Biochemist: The target is the 60S ribosome subunit biogenesis protein NIP7: MRELTESETRVLFEKLSKYIGRNITDLIDRPDEPFCFRLQKDRVYYVSEKLAKLASNVSRDNLLSLGVCMGKFTKSGKFNLHITALDILAQYALWLKPSGEMSYLYGNHVLKAHIQKMSEDCPQHQGVIICSANDQPMGFAVSARAAVECKTLEPTAIVGYHQADLGEYLRGEETLA

The starting minibinder is: MSKLSEEERNQGVTRESKSGLSFLIFPDDEEAGLLITSEGVIKFKNMTEEQKEEYRKLLEELQ

Structure prediction before any mutation:
Amino acid sequence: MRELTESETRVLFEKLSKYIGRNITDLIDRPDEPFCFRLQKDRVYYVSEKLAKLASNVSRDNLLSLGVCMGKFTKSGKFNLHITALDILAQYALWLKPSGEMSYLYGNHVLKAHIQKMSEDCPQHQGVIICSANDQPMGFAVSARAAVECKTLEPTAIVGYHQADLGEYLRGEETLA
Amino acid sequence: MSKLSEEERNQGVTRESKSGLSFLIFPDDEEAGLLITSEGVIKFKNMTEEQKEEYRKLLEELQ
């Protein structure tokens, strides 16, 4: 594992801040211990500094998952979130009705008719996590409209643009840029 | 209207200073600002006074 370059760090943080905004500093400044980001091949891991230092002295064959995989850089230099980052990025959420869950898991955008509920203060163009009706995280999306605007939309209006979902992960697909 | 959209204010904006420093700027909370380097991310409270001044100049340009 190695540290990210300045360019890699910029791309990563731009993606993360779309979901949690200024709370991104809380990822680094944890009350328990310092955490950091490390790159292994094209994948970024969120890991404690203590474990990252220990891992530098350990054989690669003995490396277990040292932290949370946040996602990967693409060949074009963009950063795609991985579903393992869902809990860390859960600031704004959109809960689907059961009837909308399969459509979302196959890559479709979220429609007004699919919404069970949405974070009340969610602005437009905000990174959100998508949850099932049973409060199970399912993926990432970007709000197409602010939460307050969604109340008056037609059932077929798009309210969330699909970004990544658990179905892609289970099918072995990479997240799309 | 302001120079920044609501989404930019909430999500922050990246800007490069004249000296080449790269920042992630949060217009509504100076303490949330980040200096991005090849050795990691530096929080506003840990920036040097010169770095804080460069950050503030960029912040003023965005207002």

Where do they meet?

Structural biologist: Mainly along a helical surface of the target, including Phe13, Ser17, Arg22, Thr25 and Ile28, and at the nearby stretch from Pro123 to Gln126. Every structure and outcome here is computed, and no binding has been measured.

Biochemist: The binder's Gln11, in its first helix, packs against target Ser17 and Lys18 and hydrogen-bonds with Ser17 and the His125 backbone. If I introduce Q11K, does predicted binding go down?

Structural biologist: Yes, sharply, and no reliable pose emerges. Lysine's side chain cannot accept hydrogen bonds, and its charge may clash with the target's Lys18.

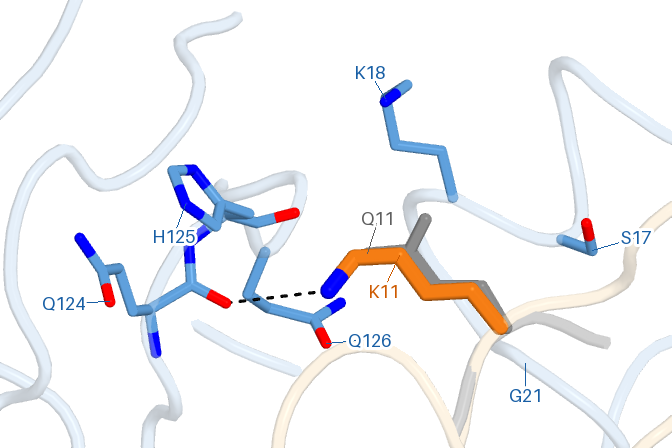
Q11K near target Ser17, Lys18 and His125, with the old side chain gray, the new one orange and target residues blue. These views use one predicted model apiece and draw its polar contacts as dashes; the text follows the consensus of the predictions, so the two can differ.

Biochemist: Leu34, on a binder strand, rests against target Phe13 and Thr25. True or false: L34W would favor binding.

Structural biologist: False; predicted binding falls steeply, with no convincing placement of the binder. Tryptophan is probably too bulky here.

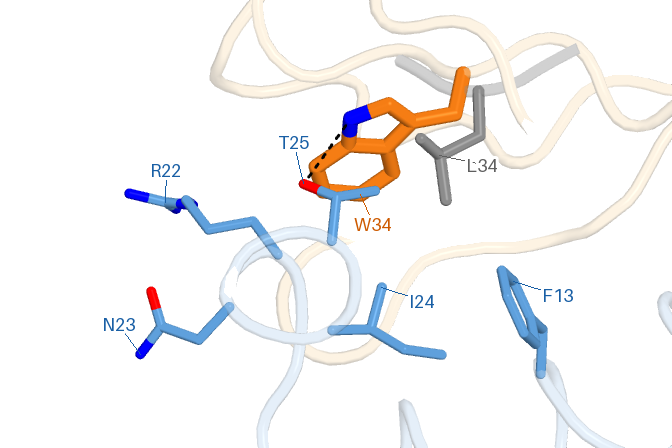
L34W beside target Phe13, Ile24 and Thr25.

Biochemist: The binder's helical Glu7 packs against and hydrogen-bonds to target His125. With E7D, does it hold on any differently?

Structural biologist: Yes, it is predicted to hold on better, so this becomes the working design. Aspartate makes the same contacts, perhaps with less flexibility to give up.

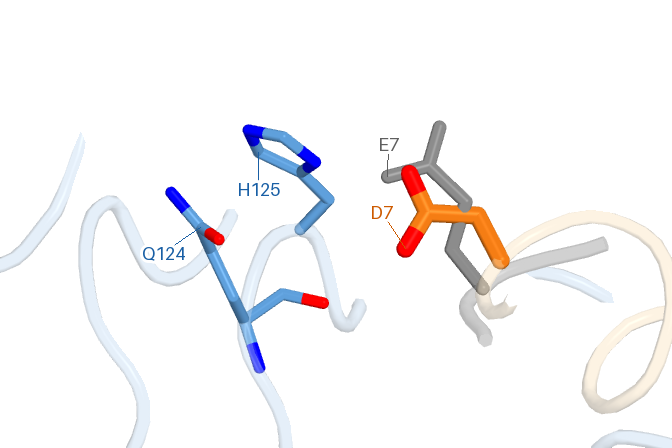
E7D beside target Gln124 and His125.

Biochemist: In that helix, Asn10 only grazes target Gly21, Arg22 and Pro123. Is binding lost with N10L?

Structural biologist: Yes, modelled binding declines heavily. Leucine packs against Pro123, but the binder shifts position, which may cost more than the contact gains.

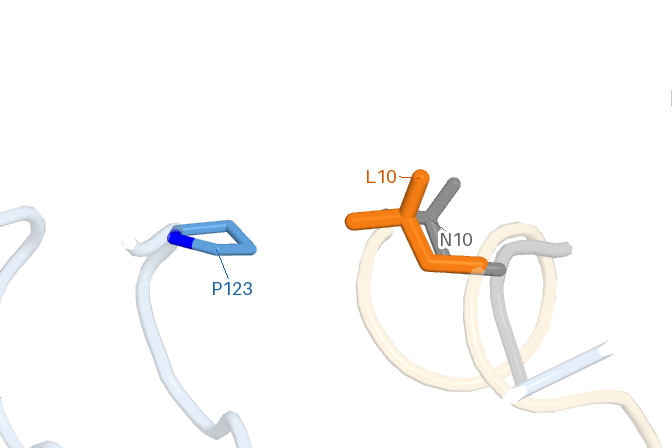
N10L beside target Pro123.

Biochemist: Ala32, in a binder loop, sits against target Arg22. Does A32N lower binding?

Structural biologist: Yes, the prediction is much poorer. Asparagine still touches Arg22, so the contacts don't explain the drop.

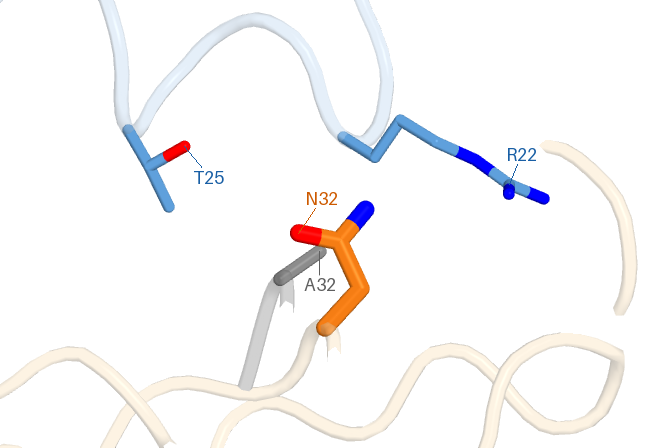
A32N near target Arg22 and Thr25.

Biochemist: The binder's Ser22, on a strand, touches target Glu6. True or false: S22E would help.

Structural biologist: False; it is predicted to hurt badly, leaving no trustworthy pose. A larger, negative side chain may be repelled by the target's Glu6 and Glu14.

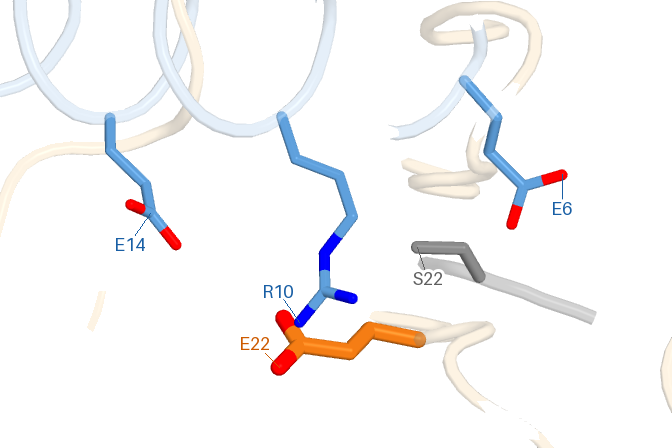
S22E overlaid on the working design's pose, near target Glu6, Arg10 and Glu14.

Biochemist: On the same strand, Gly20 hardly reaches target Glu6. Does G20Y change the binder's grip?

Structural biologist: Yes, the modelled grip is far weaker and the pose uncertain. With so little target contact here, I suspect the binder's own fold needs glycine's flexibility.

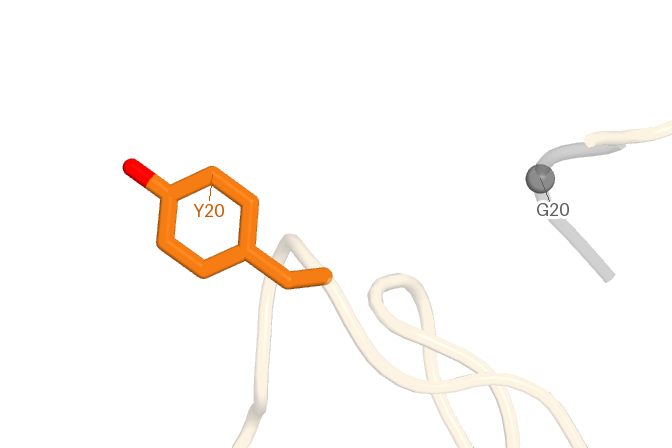
G20Y overlaid on the working design's pose, with no target residue close enough to draw.

Biochemist: Asn46, in a binder loop, has no consistent contact with the target. Is binding lost with N46D?

Structural biologist: No, predicted binding improves, and the swap joins E7D in the working design. Aspartate makes no steady contact either, but the binder's Leu34 now reaches target Ile28, so the effect may be indirect.

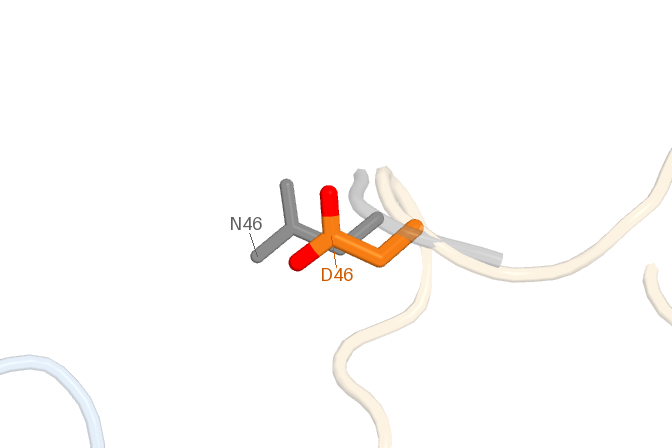
N46D, with no target residue close enough to draw.

Biochemist: Another binder loop residue, Glu39, brushes target Glu3. If I introduce E39N, does binding go down?

Structural biologist: No, it holds steady in the prediction, and we keep Glu39. Asparagine is just as peripheral, so this charge seems to matter little.

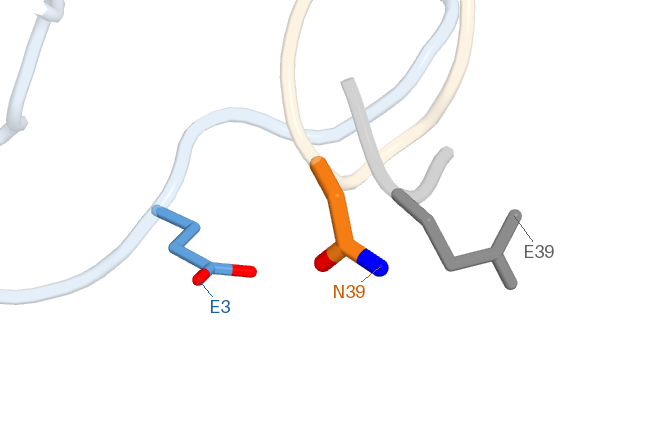
E39N near target Glu3.

Biochemist: The binder's Phe26, also in a loop, lies against target Gly21 and Arg22. True or false: F26Y would favor binding.

Structural biologist: False; it is expected to weaken it. Tyrosine keeps that packing and hydrogen-bonds to the Gly21 backbone, but binder Leu34 loses target Ile28. Accommodating the hydroxyl may nudge the neighboring surfaces apart.

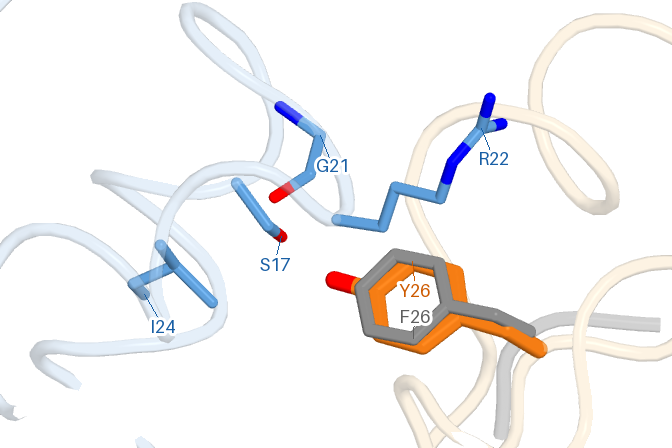
F26Y beside target Gly21 and Arg22.

Biochemist: Back to the binder's Gln11, against target Ser17, Lys18 and His125. Does Q11N make a difference?

Structural biologist: Not really; predicted binding is about the same, so glutamine stays. Asparagine packs against target Ser17 and Gly21 and hydrogen-bonds to Gln126 and the Lys18 backbone. Binder Ser22 gains hydrogen bonds to target Glu6 and Arg10, while binder Ala32 and Leu34 lose target Arg22 and Ile28, respectively. These changes may cancel, and either neutral amide seems to fit where lysine does not.

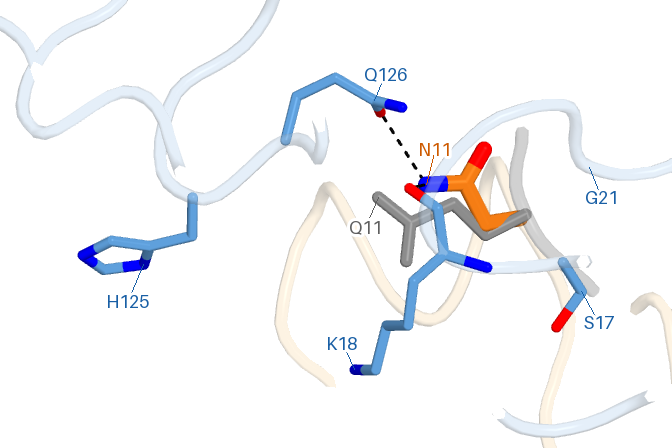
Q11N among target Ser17, Lys18, Gly21 and Gln126.

Biochemist: The binder's Asn10 still only skims target Gly21, Arg22 and Pro123. Is binding lost with N10Y?

Structural biologist: Yes, computed binding declines markedly. Tyrosine hydrogen-bonds to target Gln91, and binder Ser22 and Leu24 gain contacts. However, binder Gln11 stops packing against target Ser17, and binder Leu34 loses target Ile28. The large ring may unsettle the central fit.

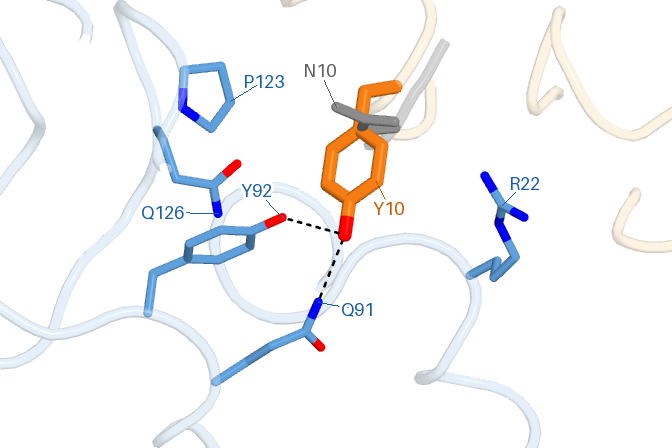
N10Y near target Gln91, Tyr92 and Pro123.

Biochemist: Val41, on a binder strand, packs against target Phe13 and Ile28. Does V41L reduce binding?

Structural biologist: Yes, by a wide margin in the prediction. Leucine keeps only Phe13. Binder Ser22 gains a hydrogen bond to target Glu6, but binder Leu34 loses target Phe13 and binder Ile36 loses target Glu6. The longer side chain probably crowds this hydrophobic cluster.

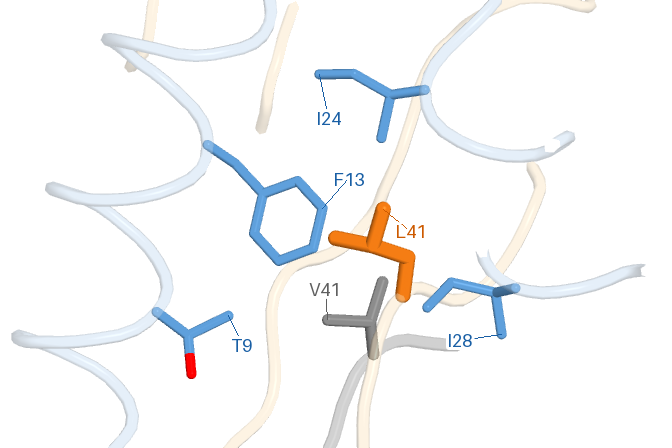
V41L beside target Phe13 and Ile28.

Biochemist: The binder's Leu34 now touches target Phe13, Thr25 and Ile28. True or false: L34E would favor binding.

Structural biologist: False; modelled binding suffers greatly, and no dependable pose remains. Burying a charge here is likely costly. Together with tryptophan's result, this suggests both size and hydrophobicity matter.

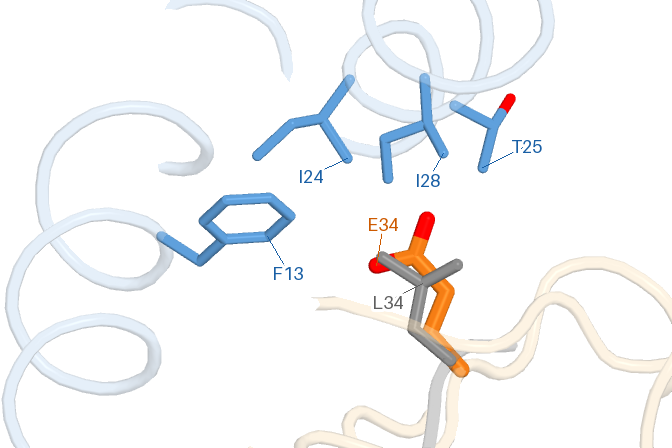
L34E overlaid on the working design's pose, near target Phe13, Thr25 and Ile28.

Biochemist: Take the binder's Asn10 again, with its faint contacts to target Gly21, Arg22 and Pro123. Does N10L change the hold of the current working design?

Structural biologist: Yes, it is predicted to hold on better, and we carry it forward. Leucine again packs against Pro123, this time without the shift. The only sequence difference from the earlier N10L round is N46D, which may steady the pose enough for leucine's nonpolar contact with the proline ring to pay off.

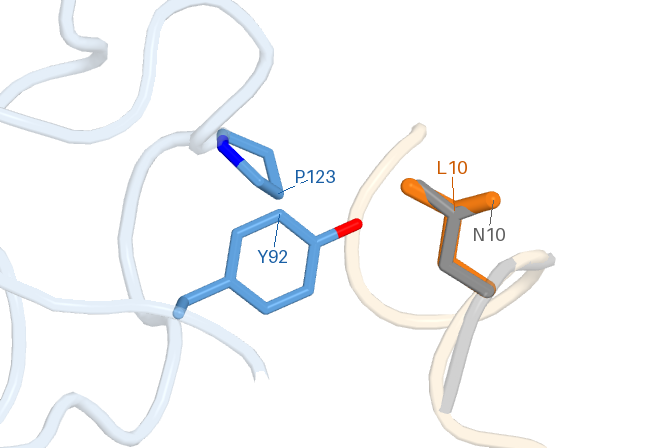
N10L near target Tyr92 and Pro123.

Biochemist: Leu24, on a binder strand, lightly touches target Ser17 and Ile24. Is binding lost with L24E?

Structural biologist: Yes, predicted binding drops drastically, with no credible pose. Glutamate would put a charge near the target's hydrophobic Phe13 and Ile24, and might also disturb the binder's fold.

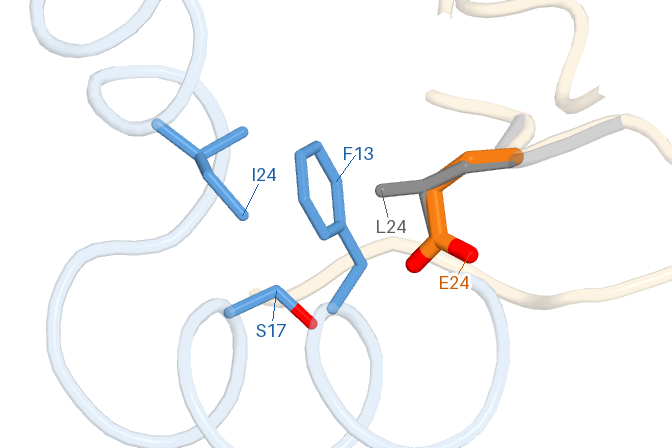
L24E overlaid on the working design's pose, near target Phe13, Ser17 and Ile24.

Biochemist: Which design comes out best overall?

Structural biologist: The one combining E7D, N10L and N46D, predicted to bind far better than the start, with a confidently modelled interface: MSKLSEDERLQGVTRESKSGLSFLIFPDDEEAGLLITSEGVIKFKDMTEEQKEEYRKLLEELQ

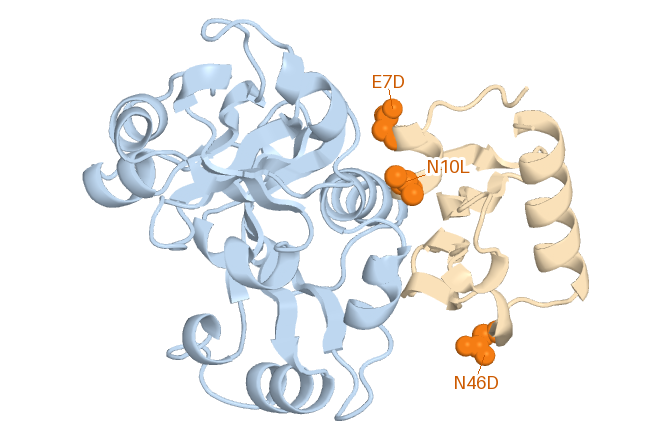
The final complex, with the target pale blue, the binder pale orange and the side chains that differ from the start as orange spheres.

Biochemist: So what does this target want from a binder?

Structural biologist: The predictions favor closely fitted hydrophobic side chains: binder Leu34 and Val41 against target Phe13 and Ile28, and binder Phe26 against target Gly21 and Arg22. They also favor a neutral amide at binder position 11 by target Ser17, a short acid at position 7 by target His125, and leucine at position 10 against target Pro123, provided the binder has Asp46.

Other contacts persist but are untested by swaps. Binder Ile36 packs along the target's first helix, and binder Thr14 hydrogen-bonds to target Glu14. Salt bridges join binder Asp29 to target Arg22, and binder Lys43 to target Asp29.

In the binder, the predictions argue against extra bulk at 34 or 41, glutamate at 24 or 34, lysine at 11, and enlarging Gly20, Ser22 or Ala32. They also disfavor tyrosine at 10 or 26, where a new hydrogen bond comes with lost packing elsewhere.